Client: An arginine juts from a helix amid the loops of this site, on a CHAP domain-containing protein from Actinomycetes. The binder is an 88-residue minibinder.

The target sequence is: MTGPGGCVPAAASPAPRGSAAAISSALSLVGTRSGWSRLCDRLACRAYGYANSGYPDALAHWSAMGRAGLAHPGDRCPPPGAFAFWDTGPGQPGHVALVISRAGCNPHRITVVSNDVLDAATGAQGGVYHVTLARLEAGFVSAASYLGWSEPVCAGLALPSARTRN

The starting binder is: MSYIEKLIEGLRLLQEDNFEGEKKIKKTLREYAKEEKYPEPDEDEIDSFENQIQVEGDDIYFGGKKITEEELEEKMKKFFEEILKKRQ

Computed backbone of the complex, before any changes:
Amino acid sequence: MTGPGGCVPAAASPAPRGSAAAISSALSLVGTRSGWSRLCDRLACRAYGYANSGYPDALAHWSAMGRAGLAHPGDRCPPPGAFAFWDTGPGQPGHVALVISRAGCNPHRITVVSNDVLDAATGAQGGVYHVTLARLEAGFVSAASYLGWSEPVCAGLALPSARTRN
Amino acid sequence: MSYIEKLIEGLRLLQEDNFEGEKKIKKTLREYAKEEKYPEPDEDEIDSFENQIQVEGDDIYFGGKKITEEELEEKMKKFFEEILKKRQ
């Protein structure tokens, strides 16, 4: 019989911060004008206290969440603290944003922190913004599609087994 | 201190919200490139590689998979070999 401790390092190593603290951390970065260009997955994970996401990009991160049973595909009502994901077109890395608030399931009633989204309008390069889900989605190219949301788990931890998923 | 140990130290600094960790990681990769005679990586190349590395205690992860220091060194060499190939 296999020992239980050898297969479940992620369950022993939760995110360094809880969701309220991660939301506060992300909001403290709003107004940054540089440094986050194309680093959406790092930004989301850094809010939770991880150094990096542990994945090459958001799409790889989404795939890992799906394999771990931590993804909620197609659910348009992500809770505060969750990671919301998009496929941004063929050959693209995808996108992830940290969900900040939810006053309803309408994308005008959900807010996120995201990098880059208003750079064209503000002249920034890698800026950090707090916007509605609707505003973020309006900024994607036509090929982009919402994938769903995941629990806020980043690599550097073994993906939890089904028994430790919560 | 080996290059791998320096990378890990930089990541631990970032976990403590110490931005000097980012400078340490970038410096380490550039110094390795110079010493081993690889092309100097640009910012996007460094970020793409760095994104995949996470540490927790004595454990190292790459792309979500637990690996050894020796395996991380192999990943670093492959990273630079791919840069070299791309610029040919």

How does the binder meet that arginine?

Consultant: That is the target's R42, which forms salt bridges with the binder's E22, D47 and E50 and a hydrogen bond with its N51. Every structure here is computed rather than measured, and each change in binding reflects how a prediction model rates that mutant's interface. We compare each mutant with the parent sequence, meaning the best design up to that point.

Client: Is the E50Y mutant worse at binding than the parent sequence?

Consultant: No, they're predicted to be comparable, and the parent stays. In the binder's third helix, E50 forms a salt bridge with the target's R42, while its backbone hydrogen-bonds to the target's N52. Tyrosine keeps the backbone bond and both hydrogen-bonds to R42 and lies against it, which may make up for the missing charge. The pose also shifts, and losses include the binder's D17 salt bridge to the target's R17.

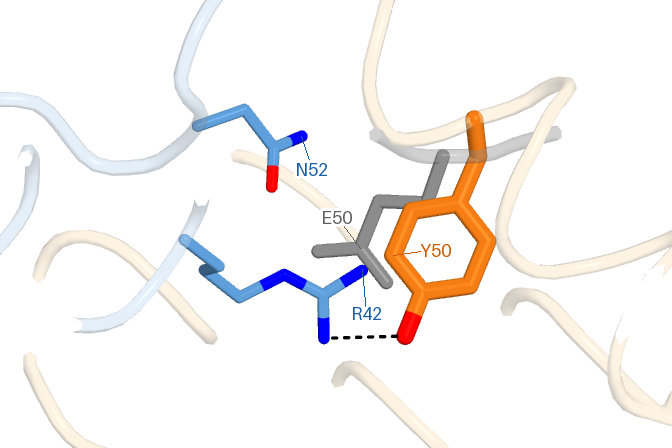
E50Y beside the target's R42 and N52, with the old side chain in gray, the new one in orange and target residues in blue. Each close-up shows one of several predicted models, with close polar atoms joined by dashes; the description keeps to bonds found in a majority of the models.

Client: What happens to binding if we go with N51L?

Consultant: Predicted binding gets far weaker. N51, in the same helix, hydrogen-bonds to the target's R42 and pairs its backbone with that of the target's G54 and Y55. With leucine, the model cannot place the binder reliably, so there are no new contacts to interpret. Leucine resembles asparagine in size but has no side-chain hydrogen bonding to offer, which probably suits this polar spot badly.

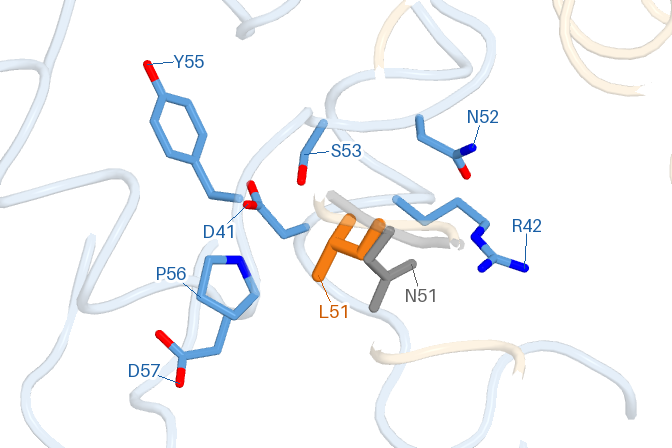
N51L laid onto the parent's pose, near target residues including R42, N52, Y55 and P56.

Client: Do Y3F and Q54E together undermine what the parent already does well against the target?

Consultant: No, they're predicted to build on it, and this mutant becomes the parent. Position 3, in the binder's first helix, has no consistent target contact with either ring. Q54, on its first strand, touches the target's Y50 and A155 and hydrogen-bonds to the backbone of the target's N52. Glutamate instead rests against the target's A51, N52, G156 and L157.

The pose shifts too. The binder's L14 leaves the target's A51 for R42 and R46, and the binder's N18 gains a hydrogen bond to R42. Its D17 loses the salt bridge to R17, and its D47 the one to R42. The new seating may explain the gain, but neither mutation is tested alone, so neither can take the credit.

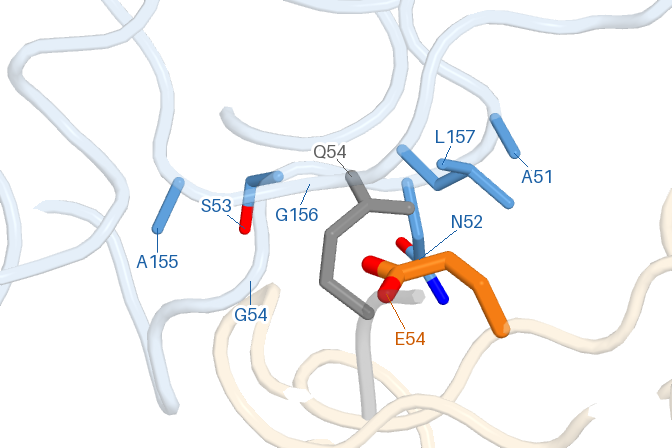
Q54E among target residues including A51, N52, G156 and L157.

Client: Say we engineered D47N into the binder. Gain, loss, or no real change in binding?

Consultant: A predicted gain, so it is carried forward. In the current pose, D47 on the third helix forms a salt bridge with the target's R38. Asparagine hydrogen-bonds to the backbone of R38 instead and nestles against the target's L39. The binder's E43 also loses its salt bridge to R38. A neutral amide may sit more comfortably than a charge beside a leucine, and unlike aspartate it can donate a hydrogen bond as well as accept one.

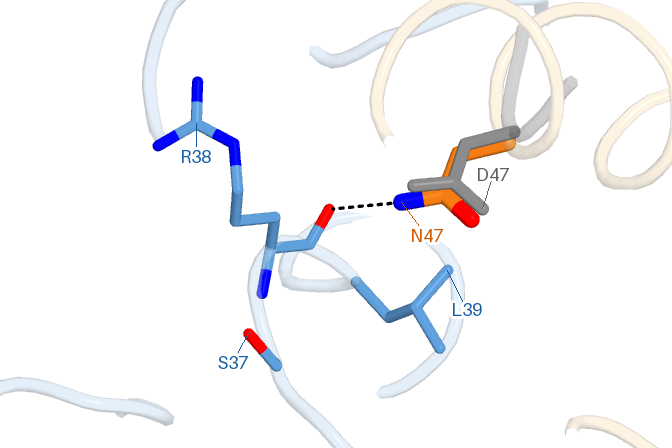
D47N next to the target's S37, R38 and L39.

Client: Is the Y61L mutant worse at binding than this new parent?

Consultant: Yes, it's predicted to be worse. Y61, on the binder's second strand, leans on the target's L157, and so does leucine. The contacts don't explain the drop, though a broad ring may cover that hydrophobic side chain better.

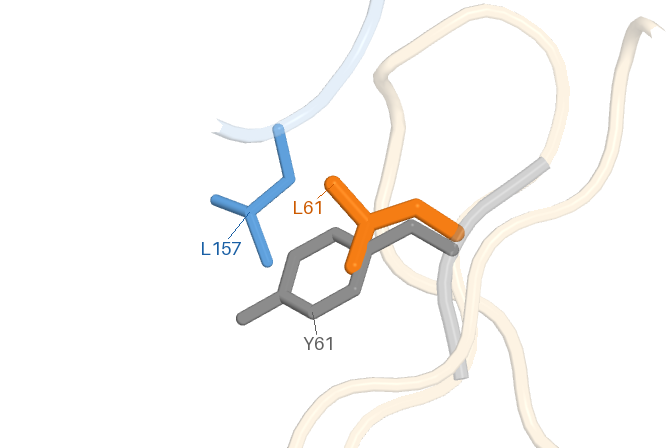
Y61L beside the target's L157.

Client: And how does binding respond if we go with N18L?

Consultant: It's expected to get much weaker. N18, in the binder's second helix, hydrogen-bonds to the target's G35 backbone and to R42, while resting against W36. Leucine retains only the W36 contact. Elsewhere, the binder's E54 gains a hydrogen bond to the target's N52 backbone, but its L14, Q15 and E22 lose their packing with the target's R42, A51 and L39, respectively. The amide seems to pin this region in a way that hydrophobic contact cannot.

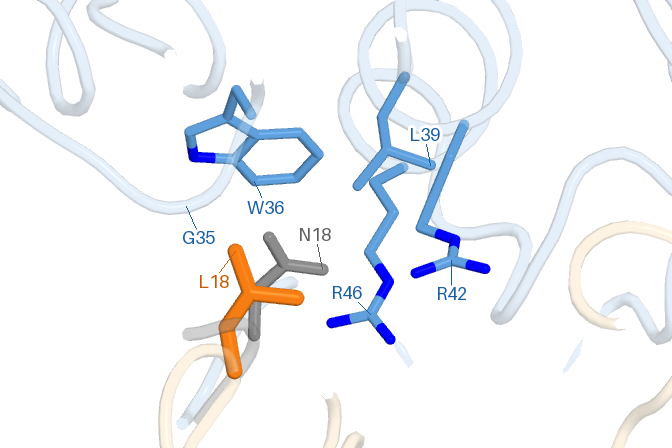
N18L with target residues including G35, W36 and R42.

Client: Does F19W undermine the parent's hold on the target?

Consultant: Yes, severely, according to the prediction. F19, also in the second helix, lies against the target's S34 and G35. Tryptophan contacts the target's W36 instead, and the binder's N18 loses its hydrogen bond to G35. The binder's L14 and Q15 lose contacts as well. The larger ring probably doesn't fit where phenylalanine does, and disturbs its neighbor.

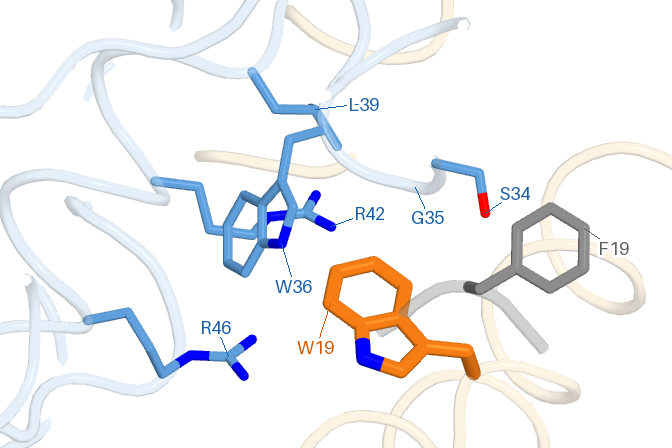
F19W near target residues including S34, G35 and W36.

Client: Suppose we put E50D into the binder. Gain, loss, or no real change?

Consultant: A gain in predicted binding, and D50 joins the parent sequence. Aspartate keeps both the salt bridge to the target's R42 and the backbone hydrogen bond to its N52, while the binder's Q15 loses touch with the target's L159. Those contacts don't account for the improvement. Perhaps the shorter acid gives up less freedom in reaching the same arginine.

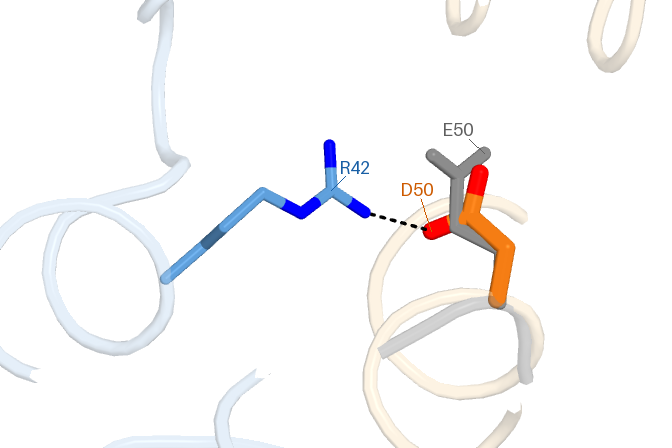
E50D beside the target's R42.

Client: Is a mutant with both Q15F and Q52M worse at binding than the parent?

Consultant: Yes, far worse in the prediction. Q15, in the binder's first helix, touches the target's A51, and phenylalanine keeps that contact and adds the target's P160. Q52, in the third helix, lies along the target's G54, Y55 and P56, as does methionine. The binder's E54 even gains a hydrogen bond to the target's L157 backbone. The contacts leave the drop unexplained, and we can't tell whether one mutation or both are responsible.

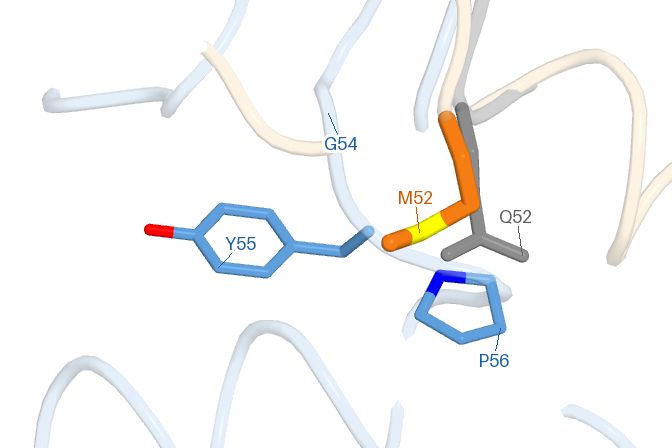
Q52M against the target's G54, Y55 and P56.

Client: What happens to binding with G63K?

Consultant: The model expects it to weaken. G63 sits in a binder loop and only grazes the target's G54 and A155, and lysine does no more. With no contact change to blame, one possibility is that the loop needs a backbone shape that glycine adopts more easily.

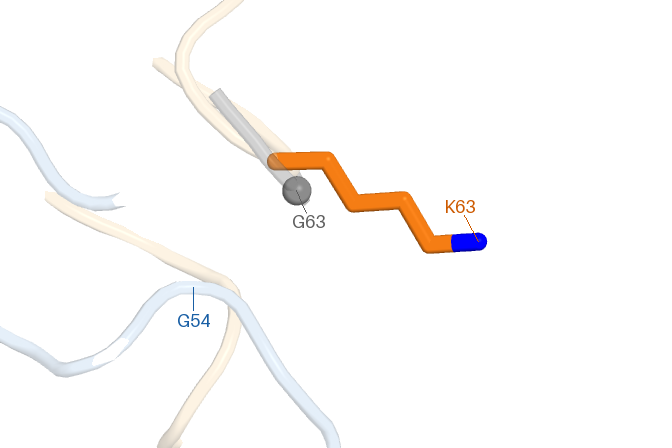
G63K near the target's G54.

Client: Does D44E undercut what the parent does well?

Consultant: Yes, it's predicted to. D44, in the third helix, forms a salt bridge with the target's R38 and fits against both R38 and P93. Glutamate keeps the salt bridge and the P93 contact but no longer lies against R38. The charge is the same, so the extra length may be spoiling a close fit.

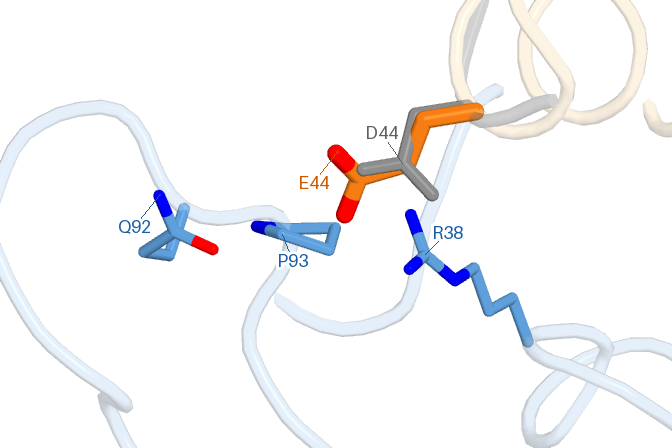
D44E with the target's R38, Q92 and P93.

Client: Say we engineered in N18V. Does binding gain, lose, or stay put?

Consultant: A large predicted loss. Valine touches the target's W36 and R46 but cannot make asparagine's hydrogen bonds to G35 and R42. The binder's Q15 and E22 again lose their packing with the target's A51 and L39. Since leucine fares similarly, the missing polar group looks like the common problem.

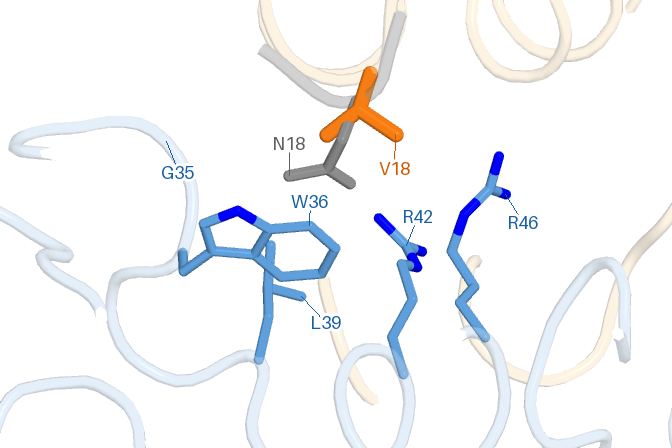
N18V among target residues including G35, W36, R42 and R46.

Client: Is the mutant combining N18Q and D50E a worse binder than the parent?

Consultant: Yes, it's computed to be worse, though by less than the leucine and valine mutants at position 18. Glutamine preserves the hydrogen bonds to the target's G35 and R42 and the contact with W36. Glutamate preserves position 50's bonds to the target's R42 and N52, and the binder's E54 gains a hydrogen bond to the target's L157 backbone. Both side chains grow longer, which may strain the fit. But D50E reverses an earlier gain and could explain the drop alone, so glutamine's own effect stays unknown.

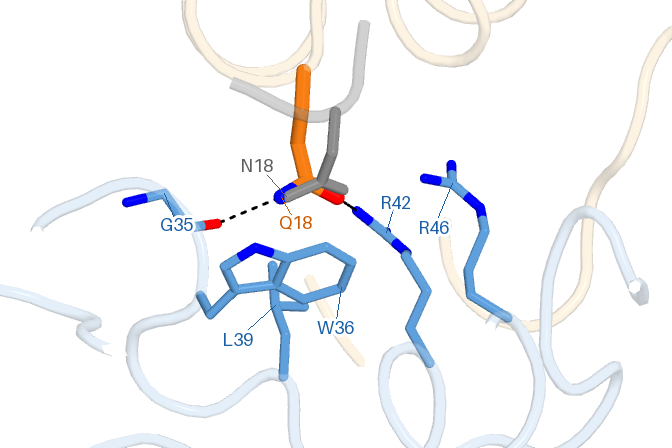
N18Q near target residues including G35, W36 and R42.

Client: What does binding do if we go with N47W?

Consultant: It gets weaker in the prediction. Tryptophan spreads across the target's S37, R38 and L39 but gives up asparagine's hydrogen bond to the R38 backbone. The binder's E43 loses its hydrogen bond to S37, while its F19 and E22 lose their packing with S34 and L39. The bulky ring probably nudges the neighboring contacts apart.

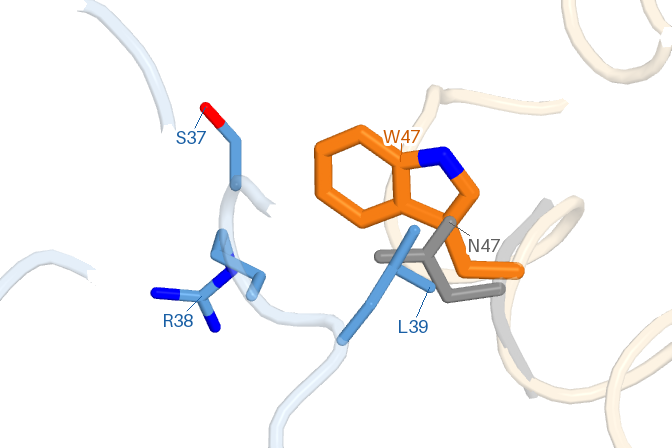
N47W alongside the target's S37, R38 and L39.

Client: Does V55F undermine the parent's interface?

Consultant: Yes, predicted binding falls. V55, on the binder's first strand, just brushes the target's L157, and phenylalanine makes no consistent target contact. The losses appear elsewhere: the binder's F19 parts from the target's S34 and G35, and its E22 from L39. The larger ring may disturb the binder's own packing and move the second helix.

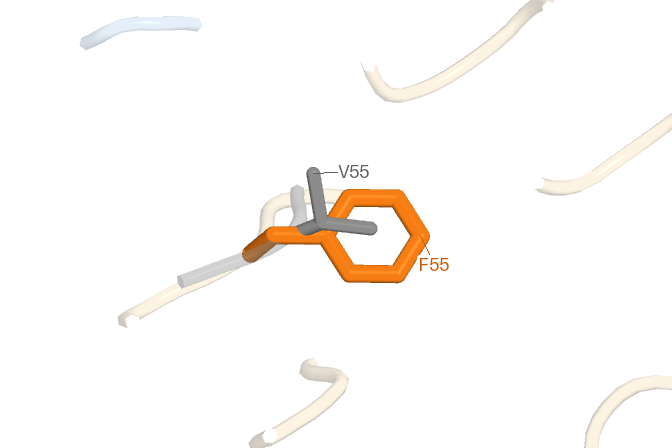
V55F, with no target residue close enough to be drawn.

Client: Which design comes out best overall?

Consultant: The one carrying Y3F, D47N, E50D and Q54E. It has a confidently modelled interface and is predicted to bind far better than the starting design.

Its sequence is: MSFIEKLIEGLRLLQEDNFEGEKKIKKTLREYAKEEKYPEPDEDEINSFDNQIEVEGDDIYFGGKKITEEELEEKMKKFFEEILKKRQ

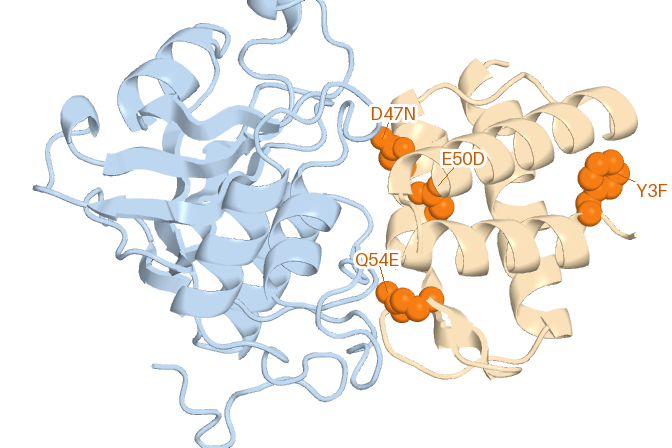
The whole final complex, with the target in pale blue, the binder in pale orange and the side chains that differ from the start as orange spheres.

Client: So what does this target want from a binder?

Consultant: The predictions favor compact polar side chains around the target's R42. On the binder, that means asparagines at 18 and 51 to hydrogen-bond with it, supported by the salt bridges of E22 and D50. Position 50 does better with aspartate than glutamate, although tyrosine roughly matches glutamate in the starting design. At the target's R38 and L39, the predictions favor a short acid at binder position 44 and a neutral amide at 47.

They also favor the binder's F19 against the target's S34 and G35, and its Y61 against L157. E54 lies against L157 too, but its benefit is seen only together with Y3F.

On the binder, avoid hydrophobic replacements at 18 and 51, bulkier side chains at 19, 47 and 55, leucine at 61, lysine in place of G63, and the Q15F and Q52M pair. Across these predictions, close fit and well-placed hydrogen bonds seem to matter more than added bulk or charge.